The target is the archaeal protein LFW35_00020.

Target sequence: MRNIIKFLLESGLVGGAFSGKTGEYLVRLARWQIEERLGEKVAPPKKPEDSLLQKNMGAFVTLHAFKPRELRGCIGYIEPIMPLEKTVRECALHSAFGDSRFMPLEKSELSNTVVEVSVLTLPEIIEVKSPKEYLKKIEIGKDGLVLEAGHYRGVFLPQVPVEQKWNVEEYLCELCGKAGADADCWLAQDVKVYKFQTHIFSEEKPNGKVMKES

Starting nanobody, numbered sequentially along the chain: QVQLVESGGGLVQAGDSLRLSCAASGRTFSFYDMGWFRQALGKEREFVAVISALGDSTYYTDSVKGRFTISRDNAKNTVYLQMNSLKPEDTAVYYCARRNFFESGPMTSEENYHYWGQGTQVTVSS

All structures and changes in binding described here are computed predictions, with none measured in the lab.

## Candidate 1: Y32F, F101I

With Y32F in CDR1 and F101I in CDR3, the nanobody scores above the starting design, and both mutations are carried forward. Phe32 still rests against target Glu79 and now also reaches Ile81, which binder Arg27 releases. Ile101 does what the phenylalanine did, packing against target Pro123 and hydrogen bonding through its backbone to Arg153. Dropping the hydroxyl at position 32 may suit the nonpolar Ile81, though the effects of the two mutations cannot be separated.

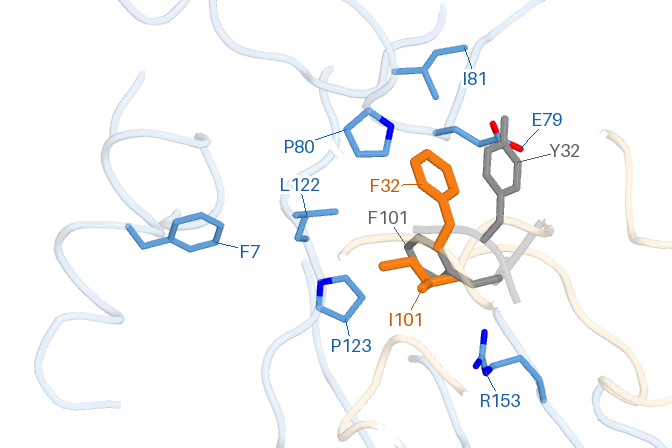
F101I and Y32F near target Glu79, Ile81, Pro123 and Arg153, with old side chains in gray, new ones in orange and target residues in blue. These views use one predicted model apiece and draw its polar contacts as dashes; only those that persist from model to model count as bonds in the text.

## Candidate 2: Y59T, F102L, G105W

Y59T, F102L and G105W together score far below the best design so far. No reliable binding pose emerges, so only the old contacts are known. Tyr59 lay against target Gly150 and His151, Phe102 met the hydrophobic Ile78, Leu120, Pro123 and Phe196, and Gly105 bonded backbone to backbone with Arg153. Tryptophan may not fit where the chains run so close, and the smaller residues at 59 and 102 may leave gaps.

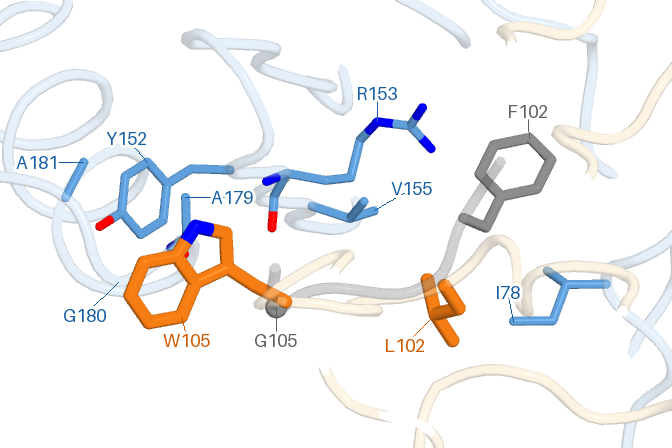
G105W and F102L laid onto the earlier design's pose, near target Ile78, Tyr152, Arg153 and Val155.

## Candidate 3: G55S, M107L

The candidate carrying G55S and M107L scores above the best design so far and replaces it. In CDR2, Gly55 only grazed target Tyr194, whereas Ser55 hydrogen bonds to Glu148 and leans on Lys192, although binder Ser57 loses its bond to that lysine. Leu107 keeps the methionine's backbone bond and packing with target His151 but gives up contact with Glu148 and Arg153. The new hydroxyl facing a carboxylate is a plausible source of the gain, but it is not tested alone.

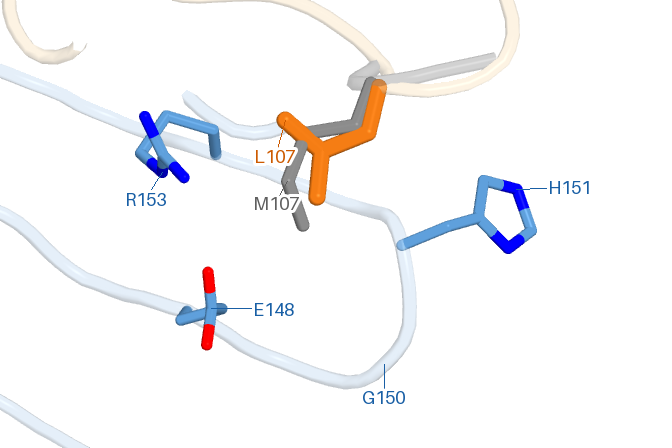
M107L beside target Glu148, Gly150, His151 and Arg153.

## Candidate 4: E103I, S104Y

Mutating CDR3 with E103I and S104Y gives a score below the best design so far. Position 103 only brushes target Arg153 and Val155 with either side chain. Tyr104 lies against target Gly154, Val155 and Lys178, but lacks the serine's hydrogen bond to the Val155 backbone. The extra surface apparently does not make up for a small, well-placed hydroxyl.

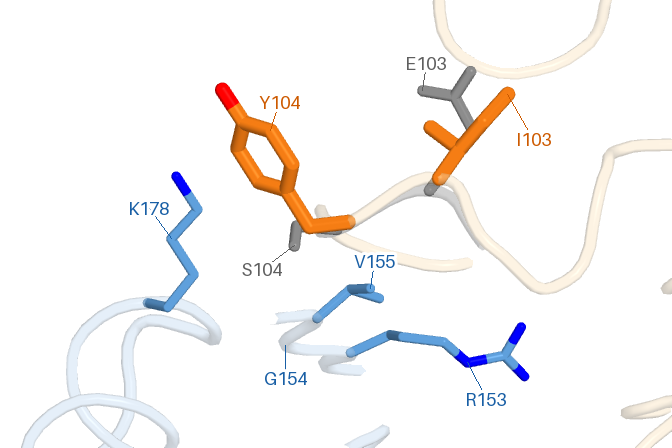
S104Y and E103I with target Arg153, Gly154, Val155 and Lys178.

## Candidate 5: D33N, G105P

D33N with G105P scores far below the best design so far, and the binder cannot be placed with confidence. Asp33 in CDR1 formed a salt bridge with target Arg153, while Gly105 bonded to the same residue's backbone. Asparagine removes the charge, and proline restricts the loop and has no amide hydrogen to donate. Either could undo the hold on Arg153.

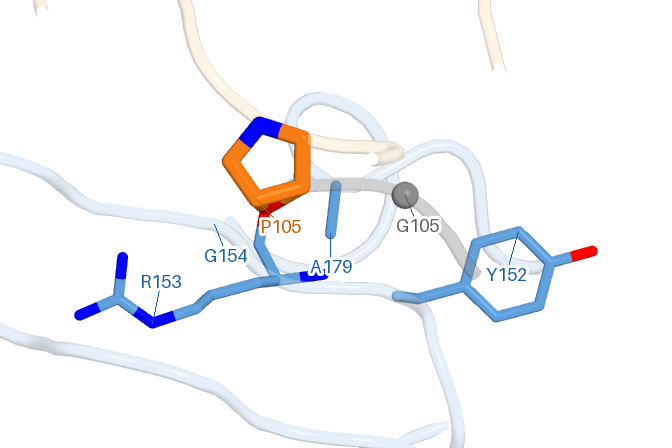
G105P next to target Tyr152, Arg153, Gly154 and Ala179.

## Candidate 6: S57A, Y115L

S57A and Y115L leave the score about level with the best design so far, and neither is kept. Ser57 was only marginally in touch with target Glu148 and Lys192, as was Tyr115 with Glu79, and their replacements make no lasting contact. A salt bridge from binder Arg98 to target Glu79 also disappears, which suggests that these peripheral interactions contribute little.

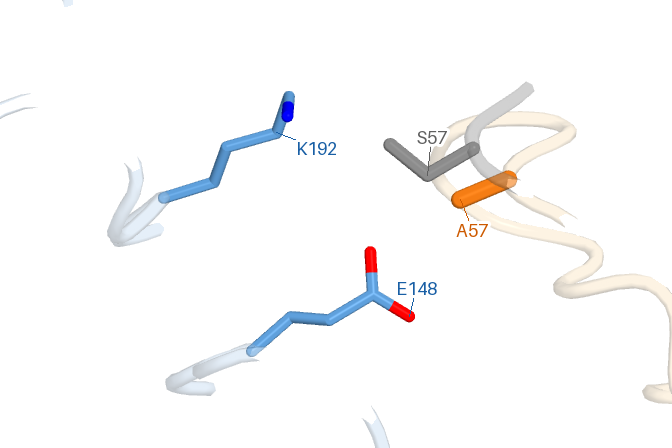
S57A near target Glu148 and Lys192.

## Candidate 7: F31L, S52N, I101F

Combining F31L, S52N and the reversion I101F puts the score below the best design so far. Leu31 holds on to target Pro80 but loses Leu122, which the aromatic ring reached. Asn52 keeps the hydrogen bond to target Glu148 and adds a bond to Arg153, yet binder Tyr59 comes away from Gly150. Phe101 has the same partners as the isoleucine. The losses at positions 31 and 59 may outweigh the added polar contacts.

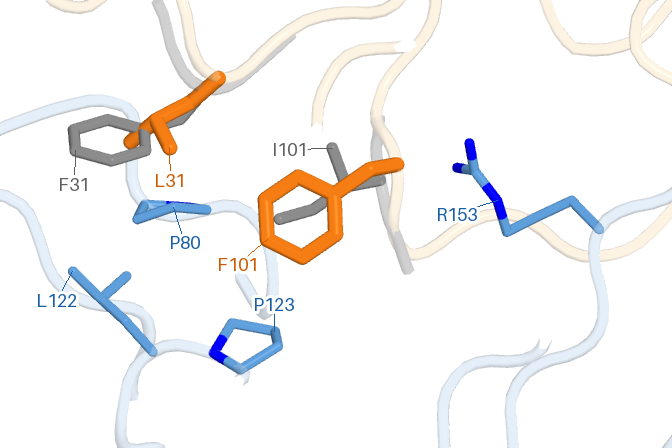
I101F and F31L among target Pro80, Leu122, Pro123 and Arg153.

## Candidate 8: I101V, G105Y

The pair I101V and G105Y scores far below the best design so far. The contacts do not explain the drop: Val101 still meets target Pro123, and both positions retain their backbone bonds to Arg153. One possibility is that a large side chain at 105 strains a loop shape that glycine adopts easily.

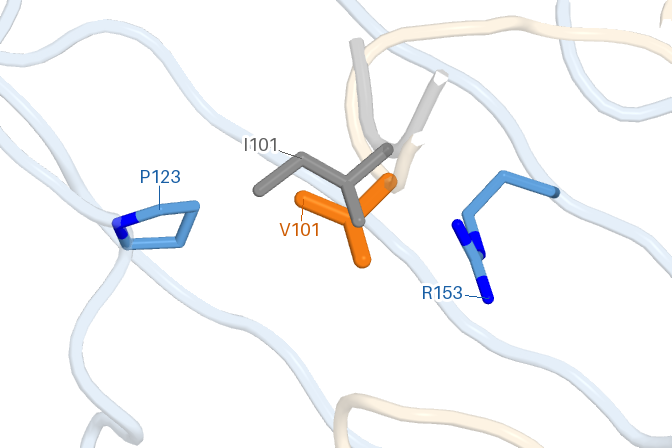
I101V with target Pro123 and Arg153.

## Candidate 9: R27H, S104D, G105S

With R27H, S104D and G105S, the candidate scores below the best design so far. His27 loses the arginine's packing and hydrogen bond with target Ile81 and only skims Asn56. Asp104 gains a salt bridge to target Lys178 but gives up the bond to the Val155 backbone, and Ser105 no longer bonds to Arg153. A matching charge seems unable to offset these lost bonds to the target's backbone.

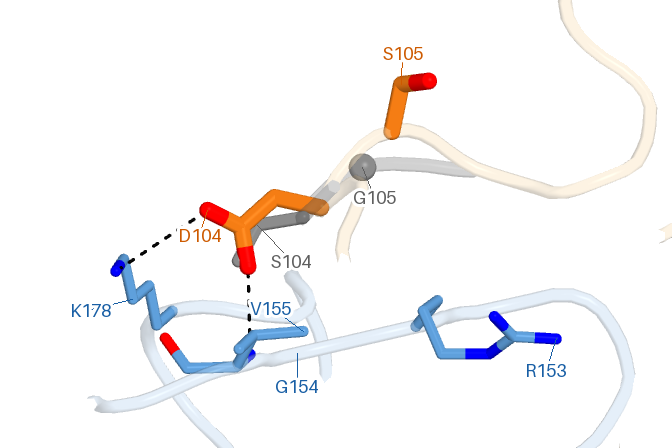
S104D and G105S alongside target Arg153, Gly154, Val155 and Lys178.

## Candidate 10: D33L, N100T, T108A

D33L, N100T and T108A take the score far below the best design so far, with no dependable pose to inspect. Previously Asp33 paired with target Arg153, Asn100 rested on Ile78 and Glu79, and Thr108 touched His151. Leucine cannot form the salt bridge, a likely cause given candidate 5, although Asp33 changes alongside other residues in both cases.

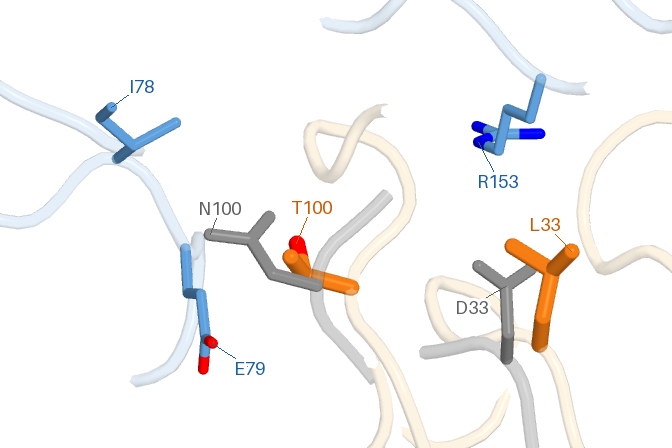
N100T and D33L near target Ile78, Glu79 and Arg153.

## Candidate 11: F31Y, N100G, E103I

The set F31Y, N100G and E103I scores above the best design so far, and all three are kept. Tyr31 preserves the ring's contacts with target Pro80 and Leu122 and extends to Asn56. Gly100 gives up the asparagine's packing on target Ile78 and Glu79, while its neighbor Ile101 gains a backbone bond to Glu79 and contact with Pro80. Binder Phe32 also reaches Pro80, though some contacts elsewhere go, including the Arg98 salt bridge to target Glu79.

Glycine may let CDR3 settle closer to this target loop. Ile103 stays at the margin, and its presence here hints that S104Y was the costly mutation in candidate 4.

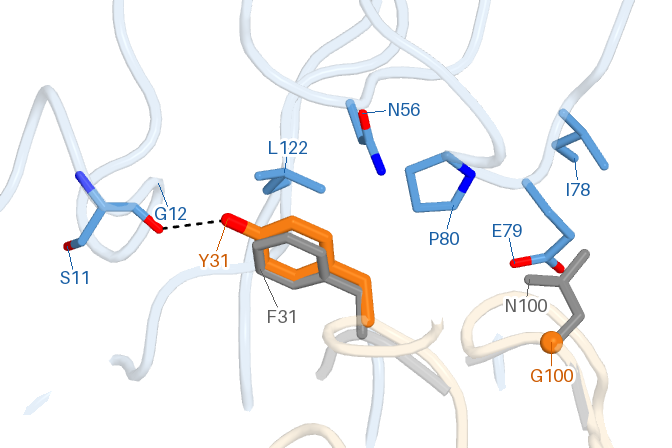
F31Y and N100G with target Asn56, Ile78, Glu79, Pro80 and Leu122.

## Candidate 12: R99Y, F102Y

R99Y plus F102Y scores far below the best design so far. Tyr99 removes a positive charge next to target Arg153, but also loses the packing against it. Tyr102 hydrogen bonds to the backbone of target Thr121 while losing the phenylalanine's contacts with Glu79, Pro80 and Val155. Binder Ile101 lets go of Glu79 and Pro80 as well. The added hydroxyl may shift the ring in its largely hydrophobic site and pull the loop along, though R99Y could share the blame.

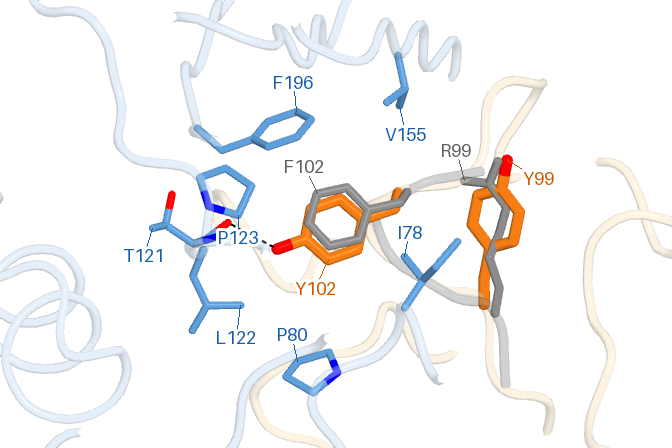
F102Y and R99Y, with target Ile78, Pro80, Thr121, Pro123, Val155 and Phe196.

## Candidate 13: T28S, S52T

After T28S and S52T, the score is on a par with the best design so far, which stays in place. Ser28 packs against target Ile81, where the threonine only grazed Asn56. Thr52 loses the serine's hydrogen bond to target Glu148, and binder Leu54 loses its backbone bond to Tyr194. These changes are either minor or cancel out.

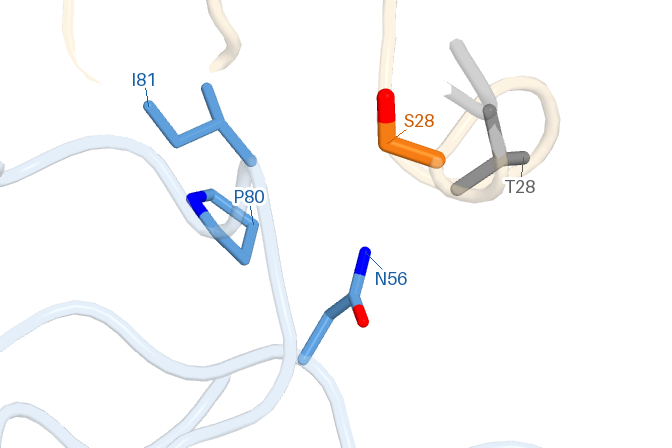
T28S beside target Asn56, Pro80 and Ile81.

## Candidate 14: F102G, S104G

The double mutation F102G and S104G scores far below the best design so far. Phe102 was surrounded by target Ile78, Glu79, Pro80, Pro123, Val155 and Phe196, and glycine retains only a faint touch on Val155. Gly104 loses both the bond to the Val155 backbone and the contact with target Lys178. Binder Phe32 and Ile101 also leave Pro80, suggesting that the removed side chains help seat the surrounding interface.

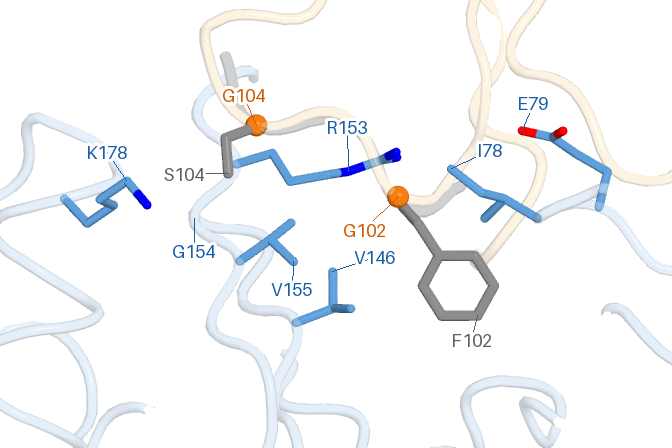
F102G and S104G near target Ile78, Glu79, Arg153, Val155 and Lys178.

## Candidate 15: S52F, S57L

Placing S52F and S57L in CDR2 yields a score far below the best design so far, and the binding pose becomes uncertain. Ser52 hydrogen bonded to target Glu148, while Ser57 sat at the fringe near Lys192. Bulky nonpolar side chains probably crowd this charged surface while offering it no polar partner.

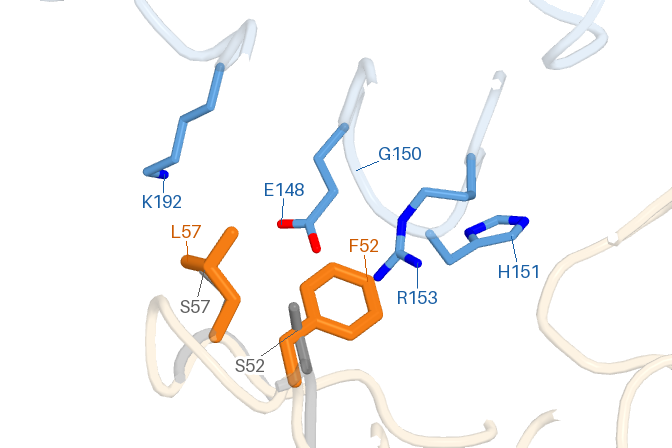
S52F and S57L laid onto the earlier design's pose, near target Glu148, His151, Arg153 and Lys192.

## Candidate 16: S52R, I101N

S52R and I101N score far below the best design so far, again without a trustworthy pose. Arginine could in principle pair with target Glu148, the serine's partner, but it is much longer and brings a positive charge near Arg153. Asn101 puts a polar group where isoleucine packed against target Pro80 and Pro123. Either mismatch could account for the result.

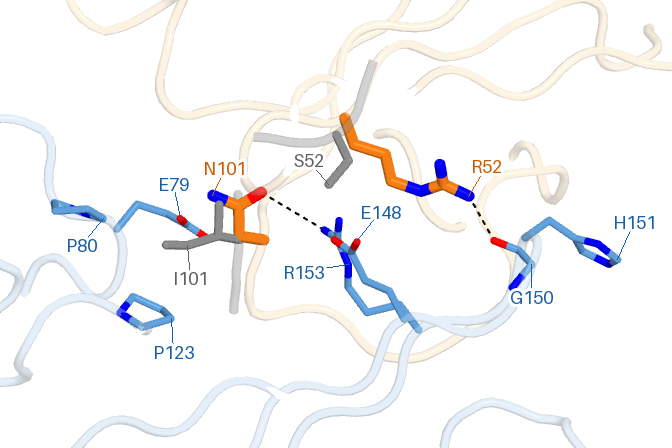
I101N and S52R with target Glu79, Pro80, Pro123, Glu148 and Arg153.

## Candidate 17: R27M, T28S, S52T

This candidate, with R27M, T28S and S52T, scores about the same as the best design so far and is not adopted. Met27 rests on target Ile81 and removes the arginine's positive charge from near Lys86, while Ser28 only skims Asn56. As in candidate 13, the bonds from binder positions 52 and 54 to target Glu148 and Tyr194 are lost. Any benefit from relieving the repulsion appears small or offset.

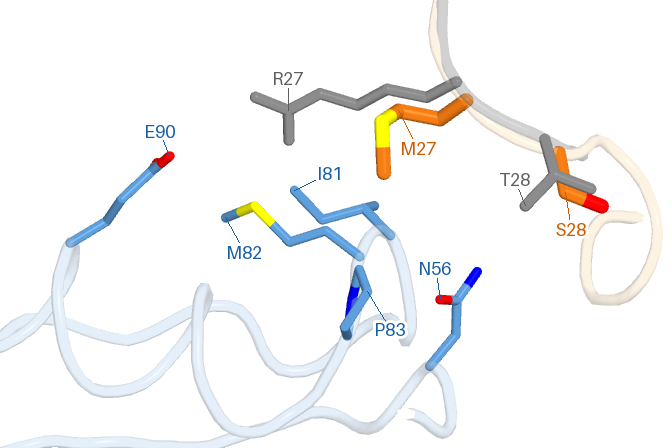
R27M and T28S near target Asn56, Ile81, Met82 and Pro83.

## Final design

Candidate 11 is the best overall. It carries F31Y, Y32F, G55S, N100G, F101I, E103I and M107L, scores far above the starting design, and has a confidently predicted interface.

Final sequence: QVQLVESGGGLVQAGDSLRLSCAASGRTFSYFDMGWFRQALGKEREFVAVISALSDSTYYTDSVKGRFTISRDNAKNTVYLQMNSLKPEDTAVYYCARRGIFISGPLTSEENYHYWGQGTQVTVSS

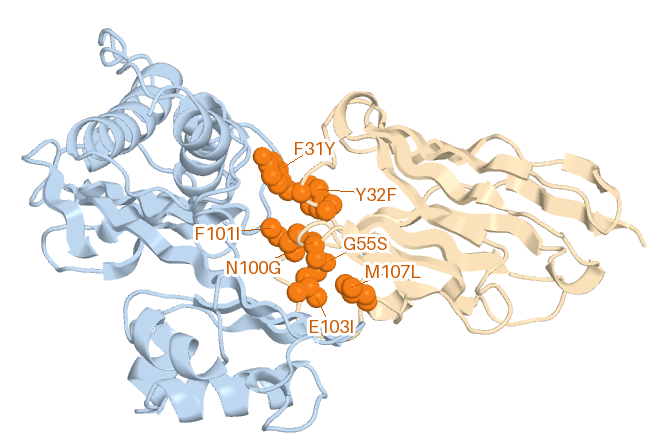
The whole final complex, with the target in pale blue, the binder in pale orange and side chains that differ from the start as orange spheres.

## What the predictions favor

The predictions favor nonpolar packing over the target's Ile78 to Ile81 loop and the adjoining Leu122, Pro123, Val155 and Phe196. The binder supplies this with aromatic rings at 31 and 32, isoleucine at 101 and phenylalanine at 102. Glycine at 100 may help the CDR3 backbone bond to target Glu79.

Along the target's Glu148 to Val155 stretch, they favor a close, mostly polar fit. Binder Asp33 pairs with Arg153, serines at 52 and 55 face Glu148, and Tyr59 covers Gly150 and His151. Binder Ser104, Gly105 and Leu107 bond to the target backbone at Val155, Arg153 and His151, respectively.

Predicted binding falls in candidates that remove the charge at 33, replace Phe102, Ser104 or Gly105, or put anything larger than threonine at 52, whereas positions 28 and 115 appear tolerant. Every candidate combines mutations, so these preferences are inferences, but an added hydrogen bond or salt bridge repeatedly fails to raise the score when existing packing or backbone bonds are lost with it.